The starting design is a 94-residue minibinder that lays its strands against a chagasin domain-containing protein (proteinase inhibitor family I42) from Methylocystis. All structures and binding effects here are computed, not measured.

Target: MVREMAIAALLLASPALADETLRLRPGASTTLRLSETPSTGYTWRLDTAASAGLDHLQIVDGGHQRGKNLPGAPGQRLWTLRARTPGTATIRFAYQRPWEPDPVETRAVVVEISP

Starting design: MEYYALVEDDNGNIIEVKSLKVEKLSDDRLLITIPSLYVKDAKDVEVTVVAYAKDEYIEVDVKKVEIKDGKLHIVIEAEDADKIEGFFIHLEKQ

In silico complex, binder last:
Amino acid sequence: MVREMAIAALLLASPALADETLRLRPGASTTLRLSETPSTGYTWRLDTAASAGLDHLQIVDGGHQRGKNLPGAPGQRLWTLRARTPGTATIRFAYQRPWEPDPVETRAVVVEISP
Amino acid sequence: MEYYALVEDDNGNIIEVKSLKVEKLSDDRLLITIPSLYVKDAKDVEVTVVAYAKDEYIEVDVKKVEIKDGKLHIVIEAEDADKIEGFFIHLEKQ
């Protein structure tokens, strides 16, 4: 039987670049907090095309929560994740200005869902 | 002219506006128009505007704020107004 090491190794190396790994049971929820400063024009966006396994999750964009009560202050983008079914999801976020073609930062969150 | 903008209220809520209406008044003056659903009188709001070019911020000075026909009219002055690609606008209720 031929080895699948080359393909498996390359795919597994990509998940090793995850910025955070979460472990949830089906039905559990958690909130991700991604730091952002919208007064710079940058906000976090879900990159659905770069993400995988999203059918295992419900993802809700909770919007910006300002840290200090000052105009344009740094704060956090809130993302509520609810685990639906067992499996693995890789959620990719992009820190980007809406008028620019490329993000300046990306973030990967792996969610492992098991009973 | 229409621009992308991020509009922040005094609670920190941010709304992305994909087609912010902006009219050129002169070489260095622009009129920004947004709905005034949150304020009834221009004196009840303090407005902060930041403008962005490709790789830099554009220095902006807010010259006038008024409410007209249910809309907030913001006049800004910017030296390199033709380079602006987007805005951040903060609305602080008094």

Binder Y4, Y52 and E85 gather around target W99, while binder L6, I14 and F88 cover target P38. Binder H90 rests on target P71, and binder E16 forms a salt bridge with target R45. Every mutation is made in the binder, and each variant is built from and compared with the best design so far, called the reference.

Q: What happens with Y to L at position 52 and E to K at position 85?

A: The variant scores far above the start and becomes the reference. Leucine keeps this strand position against target T40 and W99, although it gives up the hydrogen bond to the target's S39 backbone. K85 still touches W99 but no longer puts a negative charge near target E100, which plausibly relieves repulsion. The backbones of binder A53 and K54 also gain hydrogen bonds to target R97. Neither mutation can be credited alone.

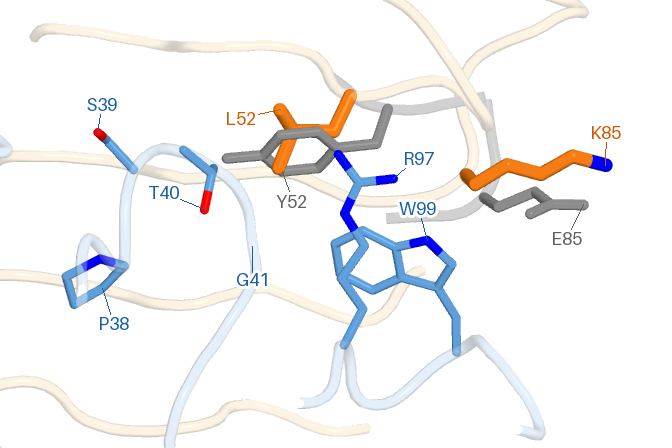
Y to L at 52 and E to K at 85 near target T40, R97 and W99, with old side chains gray, new ones orange and target residues blue. The close-ups each come from a single predicted structure, whose polar contacts are dashed; the text follows the consensus of the predictions, so the two can differ.

Q: What about Y to L at position 4, E to Y at position 16 and Y to S at position 57?

A: This set is computed to be unfavorable and is dropped. L4 retains contact with target P98 and W99, and loop position 57 remains marginal. Y16 trades the salt bridge to target R45 for a hydrogen bond to target T43. That exchange may cost something, as may binder L6, I14 and K85 losing contact with target P38, H64 and W99, respectively.

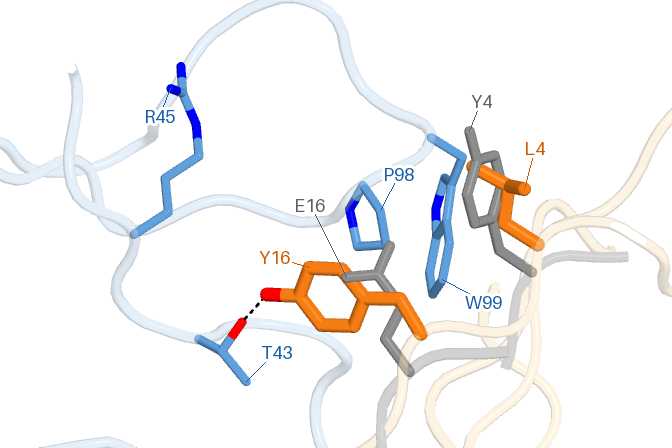
Y to L at 4 and E to Y at 16, with target T43, R45, P98 and W99.

Q: How do K to V at position 85 and G to M at position 86 fare?

A: They are predicted to be strongly deleterious, so the reference stands. Both strand positions lie by target W99, with the glycine only grazing it. Methionine might crowd that ring, but the variant has no reliable placement to confirm this.

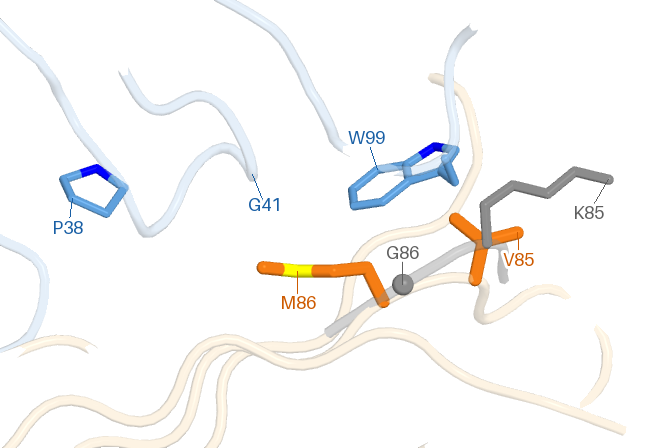
K to V at 85 and G to M at 86 beside target W99.

Q: What follows from L to R at position 52, G to E at position 86 and F to Y at position 88?

A: The combination is predicted to improve binding and is carried forward. R52 hydrogen bonds to the backbone of target S39 and T40. E86 forms a salt bridge with target R97 and a hydrogen bond with target W99, perhaps also offsetting repulsion between R52 and R97. Y88 keeps the ring's packing, reaches target P71 and hydrogen bonds to the target's G72 backbone. Together these gains appear to outweigh binder E8 losing its links to target R66 and G72.

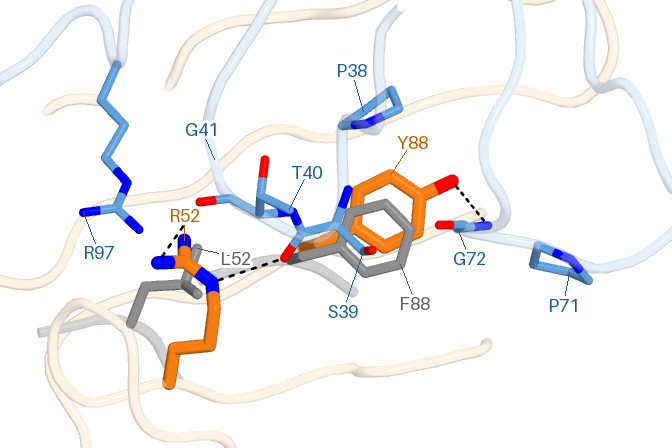
L to R at 52 and F to Y at 88, with target S39, T40, P71 and G72.

Q: What is the effect of K to H at position 54 with E to M at position 86?

A: A much weaker binder is expected, and neither mutation is kept. Loop residue H54 holds its backbone bond to target R97 but loses the salt bridge to target E100. M86 lies against target G41 and W99 without glutamate's polar bonds, and binder R52 lets go of the target backbone. Packing apparently cannot replace this polar network.

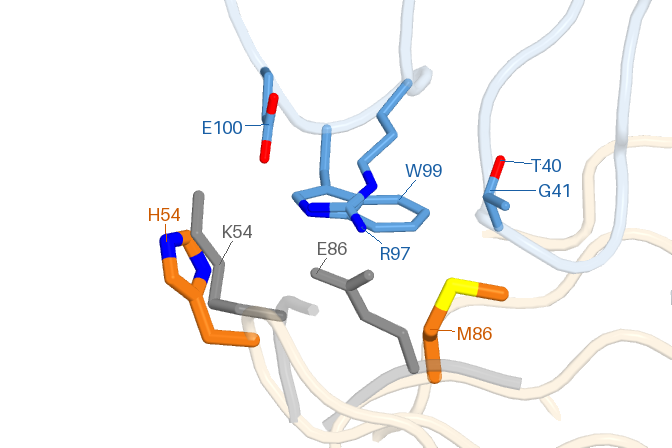
K to H at 54 and E to M at 86 near target R97, W99 and E100.

Q: And T to F at position 48, R to Q at position 52 and H to M at position 90?

A: The variant scores far below the reference and is discarded. Its docking is uncertain, so only the old contacts offer clues. Binder T48 and H90 both touch target P71, where phenylalanine may be too bulky. Methionine also cannot reproduce histidine's hydrogen bond to target R66, and glutamine has less reach than arginine.

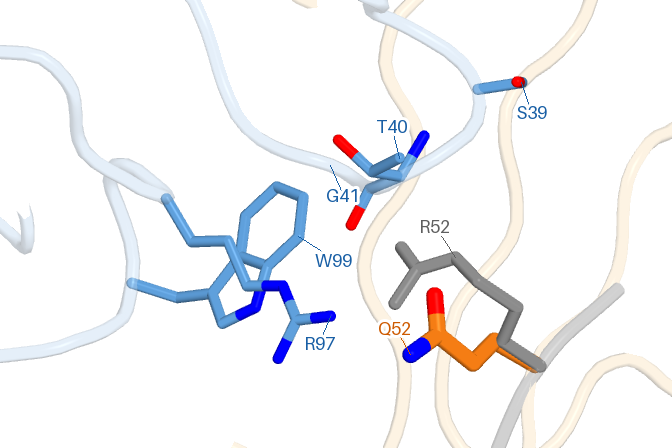
R to Q at 52, overlaid on the reference pose by target S39, T40 and R97.

Q: What comes of R to Y at position 52 and K to D at position 54?

A: The pair is predicted to impair binding severely and is set aside. No dependable complex emerges. Aspartate would put a negative charge where lysine pairs with target E100. Tyrosine fits position 52 in the starting design, so any harm from it probably depends on its new neighbors.

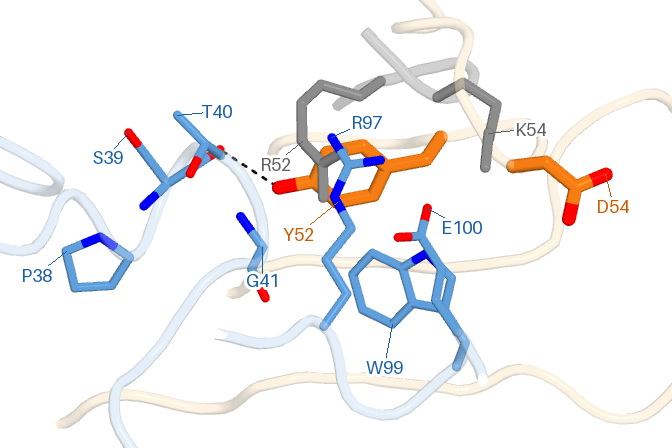
R to Y at 52 and K to D at 54, with target T40, R97 and E100.

Q: How does V to M at position 17 with R to A at position 52 compare?

A: It is computed to be highly unfavorable, leaving the reference unchanged. The binder cannot be placed with confidence. Its loop residue V17 only brushes target W99, so losing arginine's bonds to target S39 and T40 seems the likelier cause, though this is not isolated.

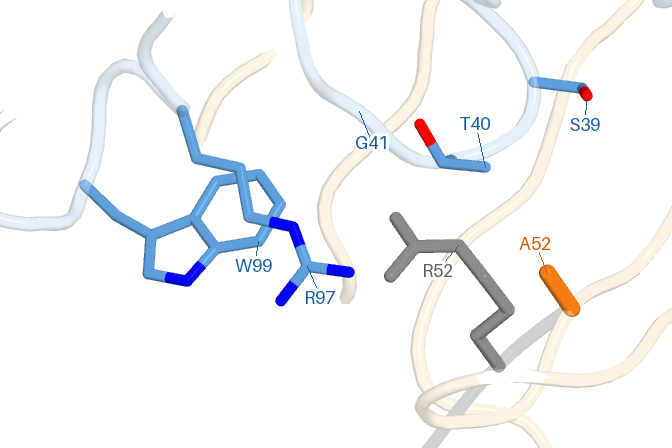
R to A at 52 beside target S39, T40 and R97.

Q: What do L to M at position 6 and E to L at position 16 do?

A: They are predicted to be very deleterious and are not retained. In the reference, binder L6 sits centrally among target P38, G41, T43, P98 and W99. Methionine may fit there poorly, and L16 cannot pair with target R45, but the new arrangement is unresolved.

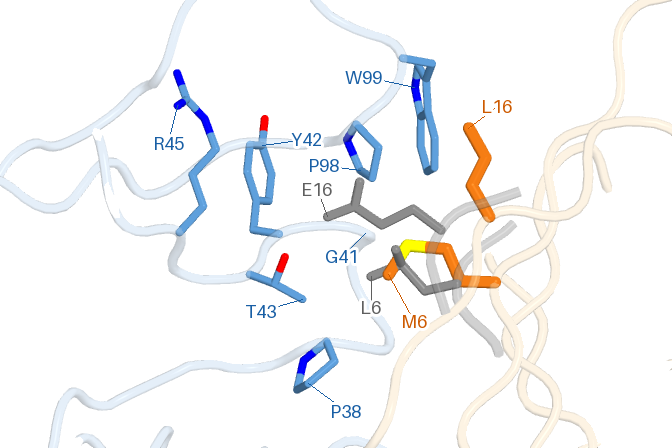
L to M at 6 and E to L at 16, with target P38, R45, P98 and W99.

Q: What about E to H at position 8 and K to V at position 18?

A: This variant is expected to bind far more weakly and is dropped. Binder E8, on a strand, contacts target H64, while binder K18, in a loop, contacts target P98. Valine removes a positive charge near target R45, which might have helped. Without a trustworthy pose, the contacts do not explain the result.

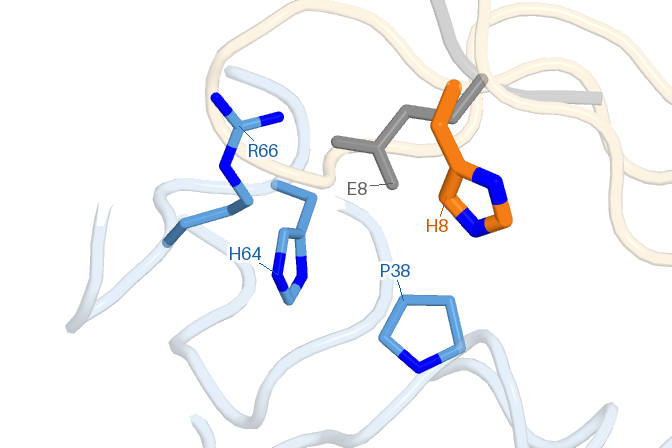
E to H at 8, overlaid on the reference pose near target H64 and R66.

Q: How do V to I at position 22 and Y to F at position 88 perform?

A: They score far below the reference, which stays. No clear binding mode is found. Position 22 has no consistent target contact, so suspicion falls on losing the hydroxyl that can bond to target G72. However, earlier designs dock with F88, and an effect of I22 on the fold cannot be excluded.

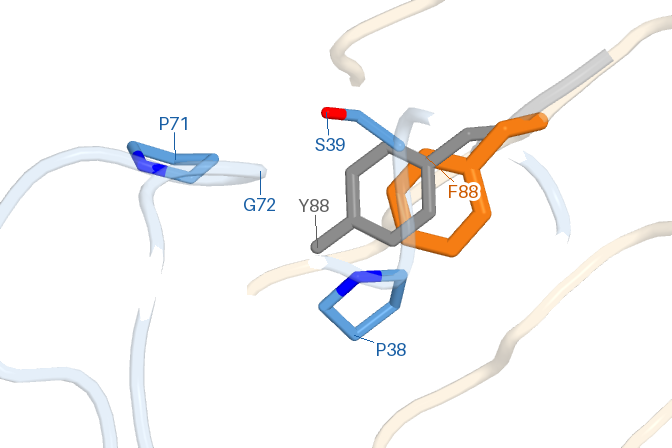
Y to F at 88, overlaid on the reference pose with target P38, P71 and G72.

Q: What happens with E to S at position 8 and Y to V at position 88?

A: The pair is computed to be strongly unfavorable and is left behind. Both strand side chains shrink, and valine probably cannot span target P38, S39, P71 and G72 as a ring does. The modelled complex is too uncertain to check this.

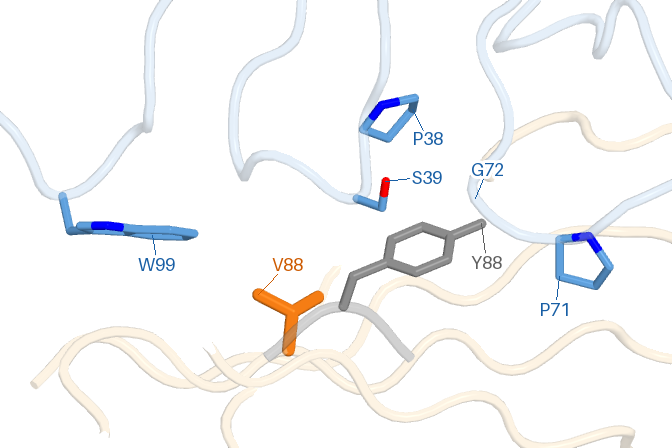
Y to V at 88, overlaid on the reference pose by target P38, S39, P71 and G72.

Q: And L to I at position 6, I to V at position 14 and Y to H at position 88?

A: These are predicted to impair binding greatly, and none is kept. All three original side chains touch target P38, so reshaping them together may loosen the nonpolar cover over that proline. The variant's own contacts cannot be read reliably.

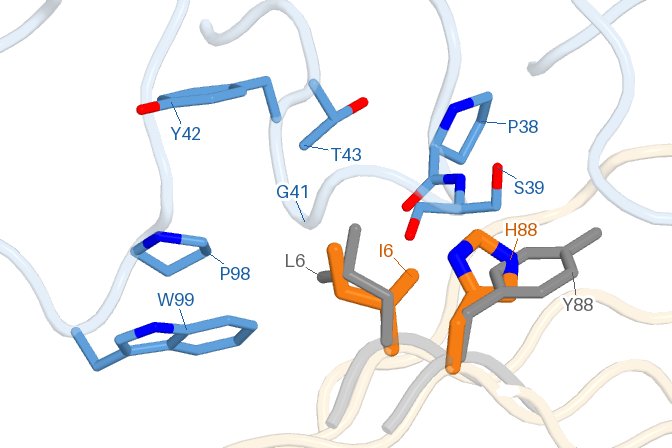
L to I at 6 and Y to H at 88, overlaid on the reference pose near target P38, G41 and W99.

Q: What results from Y to M at position 4, D to Q at position 55 and E to Y at position 86?

A: The variant is expected to be a much weaker binder, so the reference holds. M4 still meets target W99, and Y86 hydrogen bonds to target R97 and the T40 backbone. Yet the salt bridges to R97 from binder E86 and loop residue D55 vanish, as do binder R52's bonds to the target backbone. This suggests that R97 prefers a charged partner.

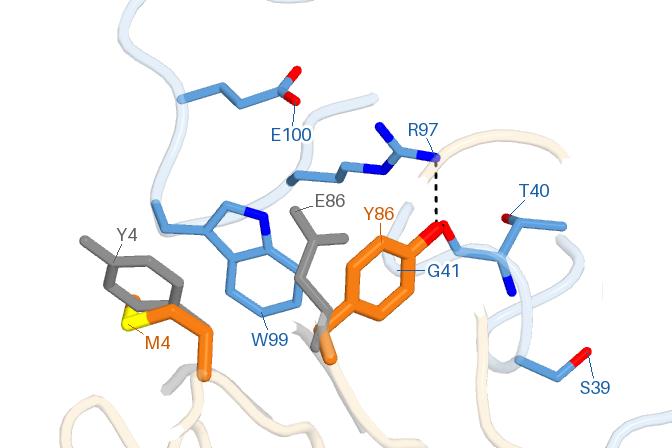
Y to M at 4 and E to Y at 86, with target T40, R97 and W99.

Q: How do E to H at position 16 and H to V at position 90 fare?

A: They are predicted to be beneficial, and the variant becomes the reference. H16 gives up the salt bridge to target R45 but lies against target W99 as well as P98. V90 stays on target P71 and releases target R66, which now forms salt bridges with binder E8 and E92. Binder Y57 also gains a hydrogen bond to target S39, while binder L6 leaves target P38. The smaller valine may free R66 for better partners, but the two mutations are not tested apart.

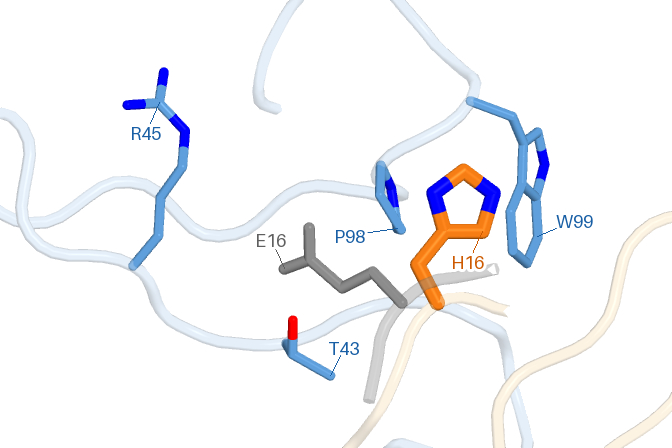
E to H at 16 beside target R45, P98 and W99.

Q: What is the effect of Y to K at position 4 and R to Y at position 52?

A: The variant scores far below the reference and is not adopted. It has no convincing docked position. Lysine replaces an aromatic ring against target W99, and tyrosine may fit poorly by target T40 now that binder E86 is present. Either could contribute.

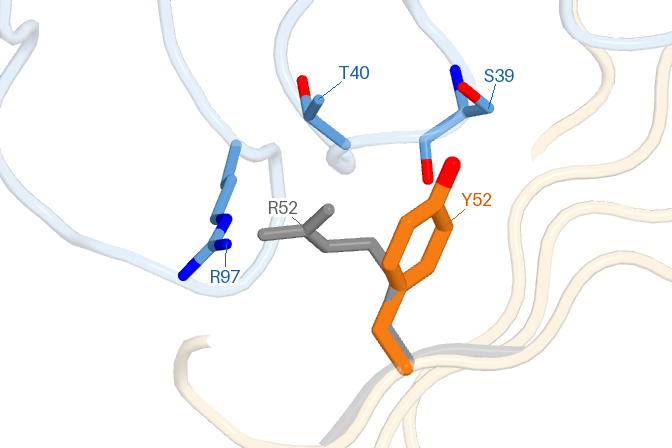
R to Y at 52, overlaid on the reference pose with target S39, T40 and R97.

The best design overall carries H16, R52, K85, E86, Y88 and V90. Its interface is confidently modelled, and it is predicted to bind far better than the start.

Final design: MEYYALVEDDNGNIIHVKSLKVEKLSDDRLLITIPSLYVKDAKDVEVTVVARAKDEYIEVDVKKVEIKDGKLHIVIEAEDADKIKEFYIVLEKQ

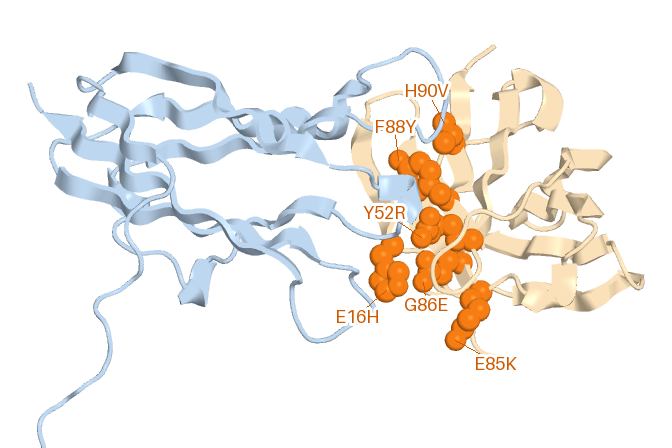
The final complex, with the target pale blue, the binder pale orange and side chains that differ from the start as orange spheres.

For this target, the predictions favor nonpolar and aromatic packing supported by acidic side chains. Binder Y4, L6 and H16 cover target P98 and W99, binder I14 and Y88 cover target P38, and the compact binder T48 and V90 meet target P71. Glutamate at binder position 86 suits target R97, and glutamates at 8 and 92 suit target R66. Arginine at binder position 52, against target T40, is favored alongside E86, although its hydrogen bonds to the target backbone do not persist in the final model.

The predictions disfavor variants that remove the charge at binder position 86, replace R52 or Y88 in this setting, reshape Y4 or L6, or put an acid near target E100. Because the mutations always come in groups, each of these preferences is an inference from combinations.